A binder for this site on a VOC domain-containing protein from Hypocreomycetidae has to suit two kinds of surface at once: a helix that mixes charged and nonpolar side chains, and loops rich in proline and glycine, which offer few side-chain partners for hydrogen bonds. The candidate is a nanobody, numbered sequentially along its chain. Every structure and outcome here is computed, with binding judged from modelled interfaces and never measured.

Target sequence: MASLIDHVYITVSNINRALPFYDRLLKPMGITRSVFNEGKNGLQGHPDIYGYGRGRRLFLWLKVGEVRAPSHVGFAAKSKEEVDAAYKEAIAEGGRPDVVFGGAPGPRKHYDDRYYAANILDADGNEIEITYKSFQHPSPGTD

Starting nanobody: EVQLVESGGGLVQAGGSLRLSCVASGITISEHSMAWYRQPPGNERDWVATIWKDITDYADSVKGRFTVSRDNAKNTLYLQMNSLEPEDTATYYCWDADNVIWGQGTLVTVSS

This is the structural model for those sequences.
């Protein structure tokens, strides 16, 4: 199934701090940074943006600007090992556990016994979840 | 069947130290995300420290003064609290994040 969301932005206030963090956070899931769009090359007022994805499919952009309301973004991991590795890399690069949503890797039994996640804050307070769900909600005609 | 039992709380003068213990049964603490929380009188529980594998992190208010650790052979989580301040007065709770289980708590009172 093709993705339902083409892309999302996460706003960061300090790009020199944010790039190493997101590069390390996302690499265990095979997500890499490959495009920079300088805002001066676009319409008046267009921000600088940095693109992340797999191969030629870019789905996440860091937007440089003032963080007025931190975002919450969950990334789908393919295994518990990817969740664990993403957390280790993120904490090593200045991330903090988002303890309100569970923090370090582990089950999230308050959602579902099969829900495994890590919850991390970036330096701007953006809430990042790396989640592995060994279940999917059934869609009509599947199971 | 999972039980967490804290101990080591008490009255201590400002600038002093205490080590809290949390003995676990029904789990192997080295396989879980474990944490310490504290509840100051009349307030909500506040996160203090987390340990998962060899990775630790701390609330800003305790960083540099408190150390979380564990002894896997004794299945025991520790919180070493140094340079205690009156603001550290609280009931301290051990937390197994994987099972969402709290201990009973141990009271720490720091006098000026």
């Amino acid at each position: 199934m093709a993705s339902l969301i083409d892309h999302v932005y996460i706003t960061v206030s300090n790009i020199n701090r944010a790039l190493p963090f997101y590069d390390r956070l996302l690499k265990p899931m095979g997500i890499t940074r490959s495009v920079f769009n300088e805002g001066k090359n676009g319409l008046q007022g267009h921000p600088d943006i940095y693109g992340y994805g797999r191969g030629r499919r870019l789905f996440l952009w860091l937007k440089v600007g003032e963080v007025r309301a931190p975002s919450h973004v969950g990334f789908a991991a393919k295994s518990k090992e990817e969740v664990d590795a993403a957390y280790k890399e993120a904490i090593a690069e200045g991330g903090r556990p988002d303890v309100v949503f569970g923090g370090a890797p582990g089950p999230r039994k308050h959602y579902d016994d099969r829900y495994y996640a890590a919850n991390i804050l970036d330096a701007d307070g953006n809430e990042i979840e790396i989640t592995y769900k060994s279940f999917q909600h059934p869609s009509p005609g599947t199971d | 069947e999972v039980q967490l039992v804290e101990s080591g709380g008490g009255l201590v003068q400002a600038g002093g130290s205490l080590r809290l213990s949390c003995v676990a049964s029904g789990i192997t603490i080295s396989e879980h995300s474990m944490a310490w929380y504290r509840q100051p009188p009349g307030n909500e529980r506040d996160w203090v420290a987390t340990i998962w594998k060899d990775i630790t992190d701390y609330a800003d208010s305790v960083k540099g003064r408190f150390t979380v650790s564990r002894d896997n052979a004794k299945n025991t989580l520790y919180l070493q609290m140094n340079s205690l301040e009156p603001e550290d007065t609280a009931t301290y709770y051990c937390w197994d994040a994987d099972n969402v289980i709290w201990g009973q708590g141990t009271l720490v009172t720091v006098s000026s």

Each round mutates the reference, the best design so far, which is initially the starting nanobody.

Round 1 makes Ala97Gly and Asp98Asn in CDR3, and predicted binding is greatly reduced. In the reference, binder Asp98 rests against target Pro107, which binder Ala97 only grazes. The variant cannot be placed reliably on the target, so there are no new contacts to compare, and neither mutation can be blamed alone. Both are dropped.

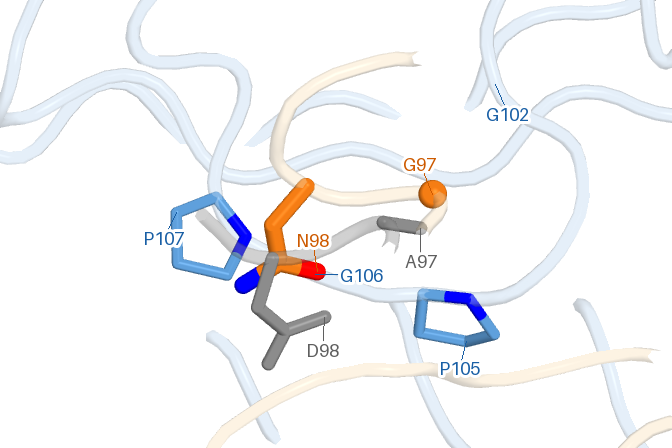
Ala97Gly and Asp98Asn beside target Gly102, Pro105, Gly106 and Pro107, with old side chains gray, new ones orange and target residues blue. These views use one predicted model apiece and draw its polar contacts as dashes; the text counts only contacts that most of the models share.

Round 2 pairs Asp57Ser in CDR2 with Asp98Asn, and predicted binding is improved. Binder Asp57 lies against target Arg96 and Pro97 and forms a salt bridge with the arginine; serine keeps only the proline contact. Binder Asn98 meets target Pro107 as the aspartate does. Neutral groups may be cheaper than carboxylates to shield from water beside proline rings, though the two effects cannot be separated. Both mutations enter the reference.

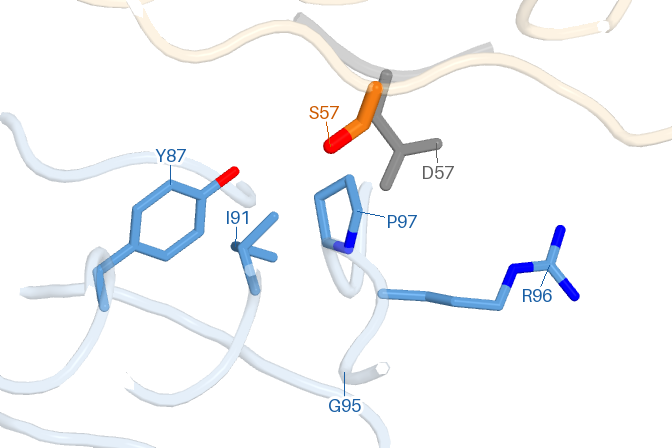
Asp57Ser with target Tyr87, Ile91, Gly95, Arg96 and Pro97.

With Ile55Phe in CDR2 and Asn99Tyr in CDR3, round 3 severely underperforms in silico. Binder Ile55 sits against Lys88 and Ile91 of the target helix, while binder Asn99 hydrogen-bonds to target Lys109. With aromatic rings at both positions, no dependable complex emerges. The added bulk may be hard to accommodate at either one, and the reference stands.

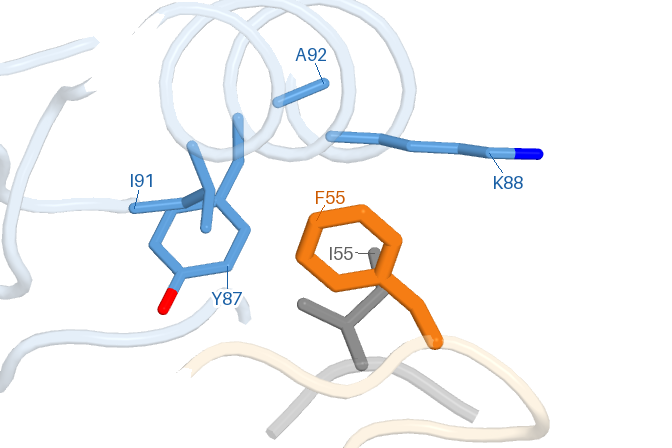
Ile55Phe with target Tyr87, Lys88, Ile91 and Ala92.

Round 4 tries Asn98Met in CDR3, and predicted binding is much weaker. The long, flexible, nonpolar methionine contacts target Pro107, just as the short amide does, so the contacts do not explain the loss. Asparagine stays.

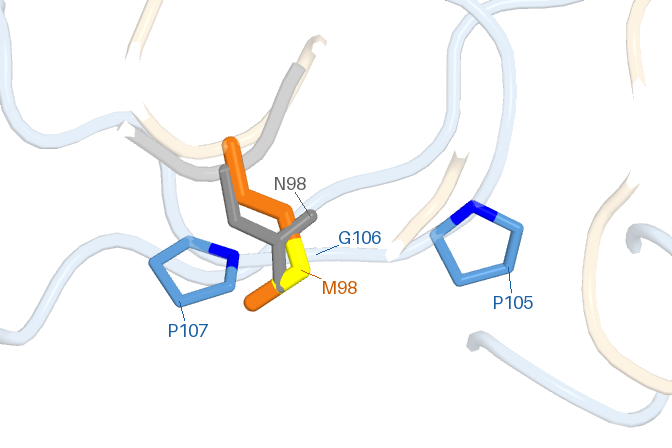
Asn98Met beside target Pro105, Gly106 and Pro107.

In round 5, Ser33Thr in CDR1 and Thr50Asn in CDR2 reduce predicted binding. Binder Ser33 only brushes target Ala104 and Pro105, whereas threonine packs against the alanine and hydrogen-bonds to the proline backbone. Binder position 50 stays loosely engaged, moving from faint contact with target Val99 and Ala104 to faint contact with target Tyr87, Pro97 and Ala104. An amide in this largely nonpolar spot may cost more than the new hydrogen bond returns, but neither mutation is isolated. Neither is kept.

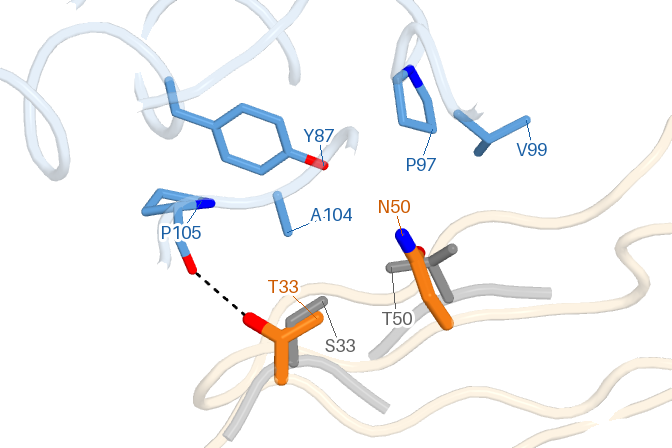
Ser33Thr and Thr50Asn with target Tyr87, Pro97, Val99, Ala104 and Pro105.

Round 6 introduces Ser57His in CDR2, and predicted binding is sharply reduced. Histidine keeps the contact with target Pro97 and also reaches target Ile91, but binder Ile55 loses its own contact with that isoleucine. The ring seems to compete with a neighbour for the same surface, so its extra contact is really an exchange. Serine remains.

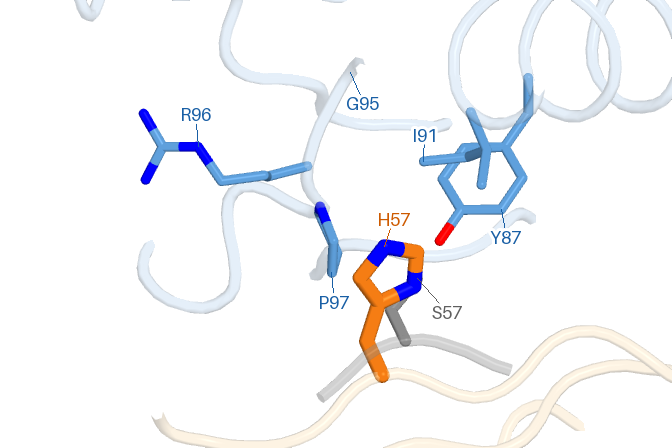
Ser57His with target Tyr87, Ile91, Gly95, Arg96 and Pro97.

Asn98Ile, the CDR3 mutation of round 7, underperforms in silico. Both side chains lie against target Pro107, leaving no visible cause. A hydrophobic residue might seem a natural partner for proline, yet neither isoleucine nor methionine matches asparagine, which is retained.

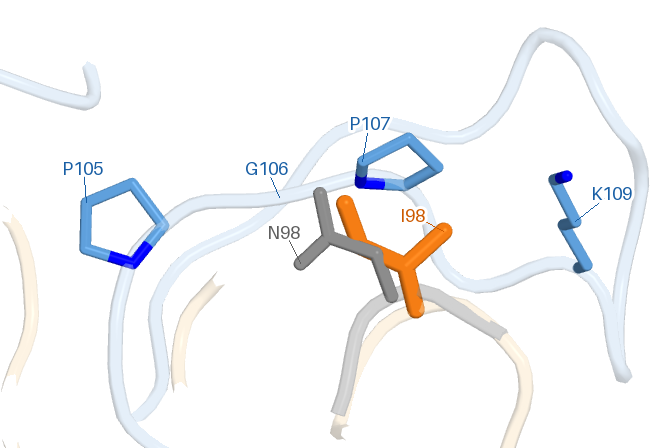
Asn98Ile beside target Pro105, Gly106, Pro107 and Lys109.

Round 8 combines Ser33Thr with Ile55Gln, and predicted binding is far weaker. In the reference, binder Ser33 skims target Ala104 and Pro105, and binder Ile55 leans on target Lys88 and Ile91; the variant has no trustworthy docked arrangement. Putting an amide where a branched hydrocarbon meets the helix is a plausible cause, although the threonine may contribute. The pair is discarded.

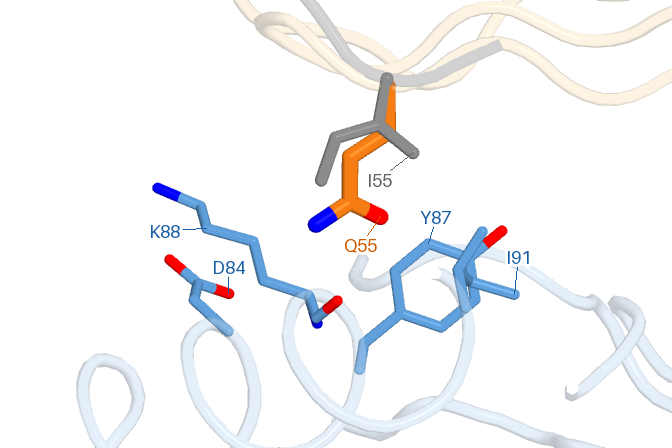
Ile55Gln, with the variant laid onto the earlier design's pose, near target Asp84, Tyr87, Lys88 and Ile91.

Round 9 makes His32Asn in CDR1 and Ala97Gly in CDR3, and the variant outperforms the reference in silico. Binder position 32 has no lasting target contact before or after, and binder position 97 merely trades a light touch on target Gly102 for one on target Pro107. These contacts do not account for the gain; a change in loop shape or flexibility is possible. Both mutations are carried forward. Binder Gly97 and Asn98, unfavorable together in round 1, now coexist, which suggests that their effect depends on the surrounding sequence.

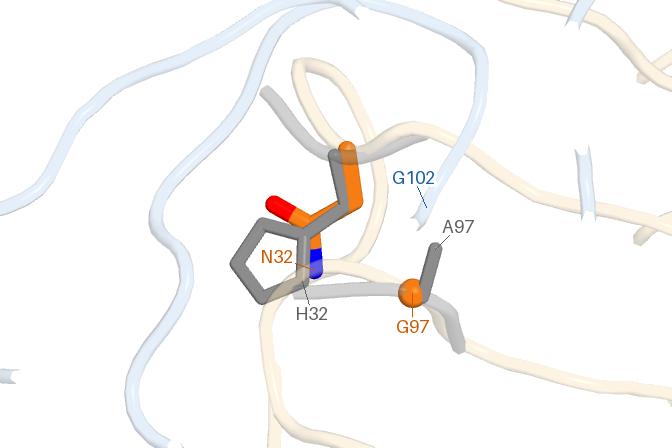
His32Asn and Ala97Gly with target Gly102.

In round 10, Lys53His in CDR2 leaves predicted binding essentially unchanged. Binder Lys53 forms a salt bridge with target Asp84, while the shorter, mostly neutral histidine finds no regular partner. The bridge apparently adds little, as is common when water competes for the charges. The reference keeps lysine.

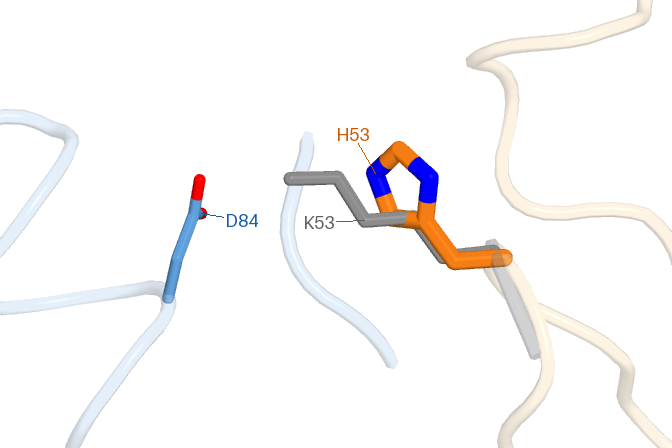
Lys53His with target Asp84.

Round 11 places Ile55Trp and Tyr58Asp in CDR2, and predicted binding is greatly reduced. Binder Tyr58 has no consistent target contact in the reference, whereas binder Ile55 fits against target Lys88 and Ile91. The variant's position on the target is uncertain. The large indole, the new charge or both could be responsible, and neither is adopted.

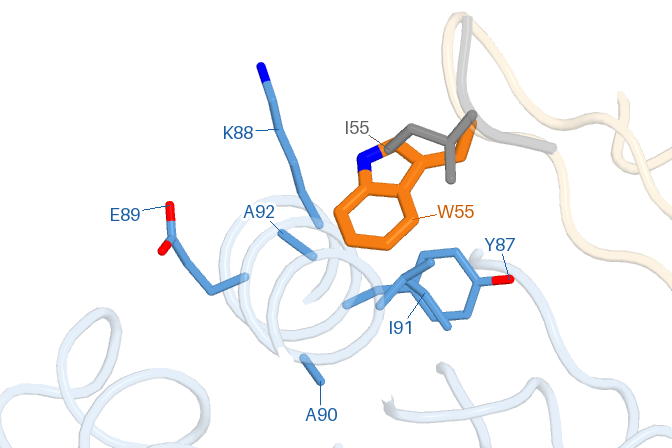
Ile55Trp, with the variant overlaid on the earlier design's pose, beside target Tyr87 through Ala92.

Round 12 tests Ile55Tyr alone, and predicted binding is much weaker. The packing of isoleucine on target Lys88 and Ile91 gives way to a model with no settled binding mode. Here the loss belongs to binder position 55. Together with the phenylalanine, glutamine and tryptophan variants, it suggests that this patch suits a compact aliphatic side chain. Isoleucine stays.

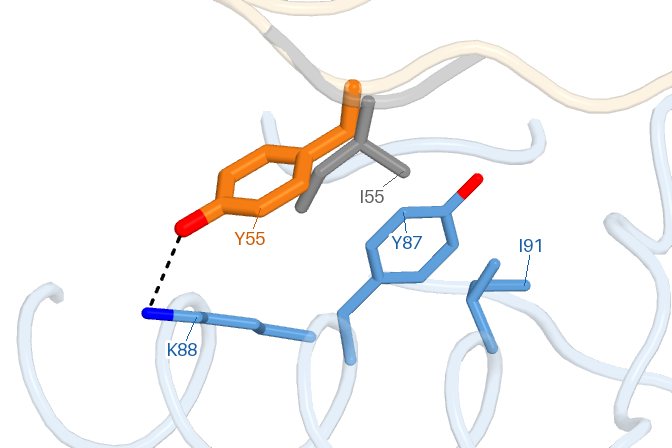
Ile55Tyr with target Tyr87, Lys88 and Ile91.

The CDR2 pair Trp52Asp and Ile55Val, in round 13, underperforms in silico by a wide margin. Binder Trp52 spans target Asp84 and Tyr87 in the helix and Ala104 and Pro105 in the loop. Aspartate removes that broad surface and would bring a negative charge near target Asp84, while valine shortens the side chain facing target Lys88 and Ile91. No convincing complex is obtained, the two effects remain entangled, and both mutations are dropped.

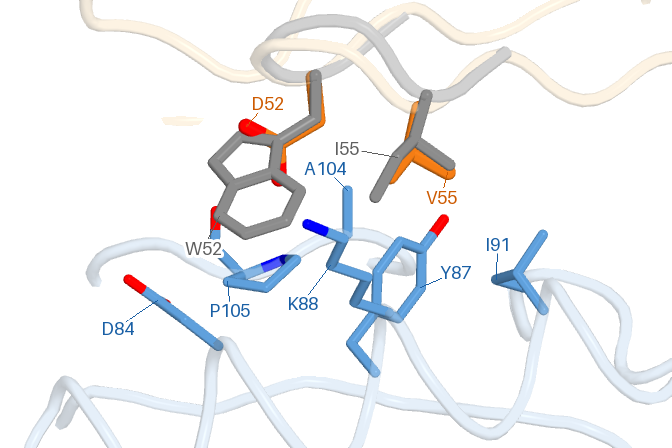
Trp52Asp and Ile55Val, laid onto the earlier design's pose, with target Asp84, Tyr87, Lys88, Ile91, Ala104 and Pro105.

Round 14 makes Trp52Ile and Ala59Ser in CDR2, and predicted binding is far weaker. The variant is not placed with any certainty. Binder Ala59 has no stable target contact in the reference, so loss of the indole is the likelier cause, though unproven. Isoleucine is nonpolar but probably too small to reach both helix and loop. The reference holds.

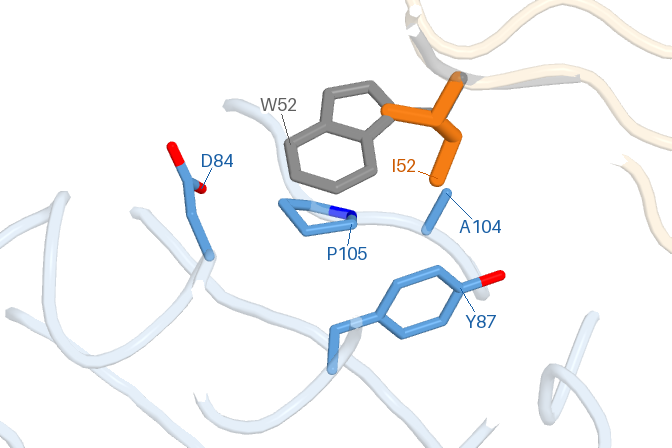
Trp52Ile, overlaid on the earlier design's pose, with target Asp84, Tyr87, Ala104 and Pro105.

With Tyr58Phe in CDR2 and Asn99Leu in CDR3, round 15 leaves predicted binding about unchanged. Neither ring at binder position 58 engages the target steadily. Binder Leu99 gives up the hydrogen bond to target Lys109 and only grazes that residue. The bond therefore looks dispensable, unless the other mutation offsets its loss. Neither is carried forward.

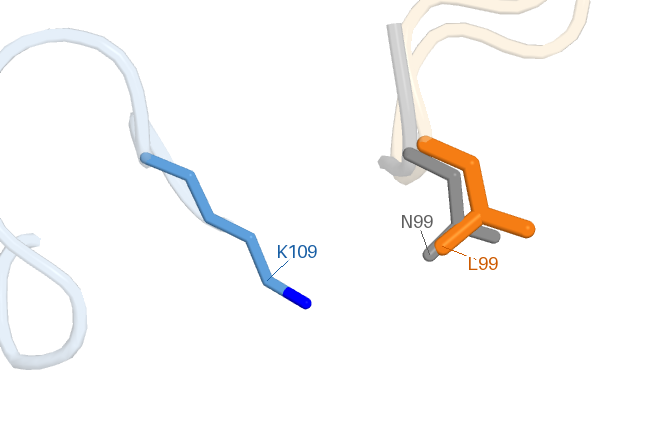
Asn99Leu with target Lys109.

Round 16 tries Asn98Thr, and predicted binding is sharply reduced. Threonine still meets target Pro107, so the contacts again offer no explanation. Since threonine is also small, neutral and polar, the preference at this CDR3 position may involve the particular shape or backbone conformations of asparagine, which remains in place.

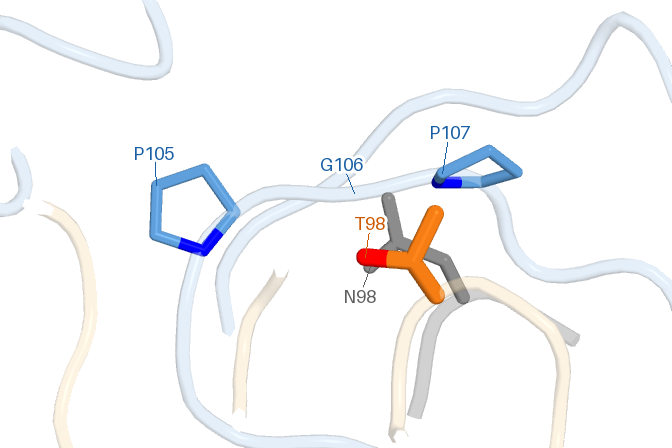
Asn98Thr beside target Pro105, Gly106 and Pro107.

Round 17 introduces Thr50Leu in CDR2, and predicted binding is stronger. Threonine makes only glancing contact with target Tyr87, Pro97, Val99 and Ala104, whereas leucine packs against target Pro97 and Ala104. A longer hydrocarbon side chain probably fills the space between these nonpolar residues, a reading consistent with the weaker prediction for the asparagine-containing variant of round 5. Leucine joins the reference.

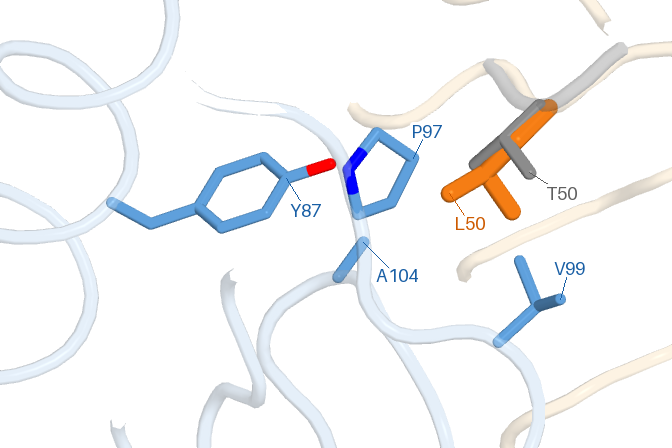
Thr50Leu with target Tyr87, Pro97, Val99 and Ala104.

In round 18, Trp52Val in CDR2 greatly reduces predicted binding. Tryptophan covers target Asp84, Tyr87, Ala104 and Pro105, and with valine no reliable bound arrangement is found. This single mutation supports what the aspartate and isoleucine variants suggest: the position seems to need the breadth of the indole as well as its nonpolar character. Tryptophan is kept.

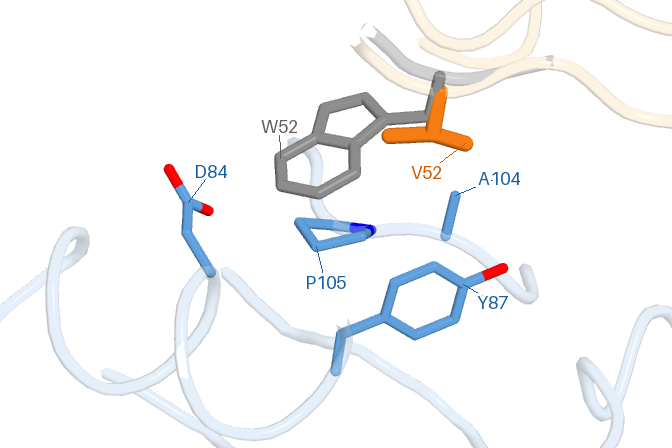
Trp52Val, laid onto the earlier design's pose, with target Asp84, Tyr87, Ala104 and Pro105.

The best design overall comes from round 17 and carries His32Asn, Thr50Leu, Asp57Ser, Ala97Gly and Asp98Asn. Its predicted binding is much stronger than that of the starting nanobody, and its interface is modelled with confidence.

Final nanobody: EVQLVESGGGLVQAGGSLRLSCVASGITISENSMAWYRQPPGNERDWVALIWKDITSYADSVKGRFTVSRDNAKNTLYLQMNSLEPEDTATYYCWDGNNVIWGQGTLVTVSS

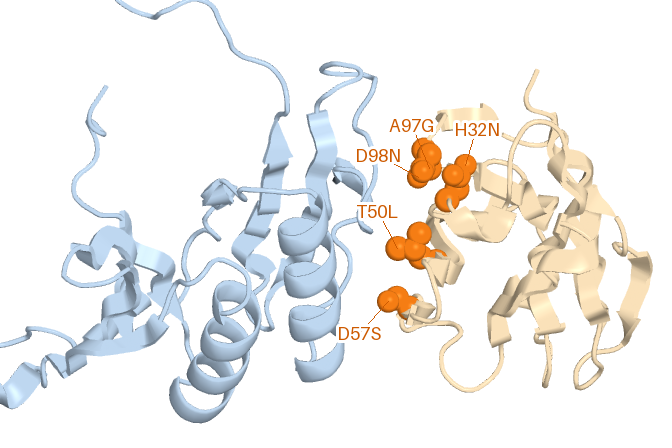
The whole final complex, with the target pale blue, the binder pale orange and side chains that differ from the start as orange spheres.

The predictions favor a binder that meets this target with well-fitted nonpolar side chains, mostly from CDR2. Binder Trp52 supplies a broad ring between helix and loop, and binder Ile55 a branched aliphatic group against target Lys88 and Ile91. Binder Leu50 reaches target Pro97 and Ala104, while framework Trp47, never mutated here, covers target Pro97 and Val99. Around this core, the favored binder has a small neutral serine at 57 and asparagine at 98, along with the jointly introduced Asn32 and Gly97. The polar links from binder Lys53 to target Asp84 and from binder Asn99 to target Lys109 persist but appear replaceable. The predictions argue against shrinking binder position 52, putting rings at 55 or 57, and exchanging the asparagine at 98 for methionine, isoleucine or threonine. Less certainly, since the evidence comes from paired mutations, they also disfavor amides at binder positions 50 and 55.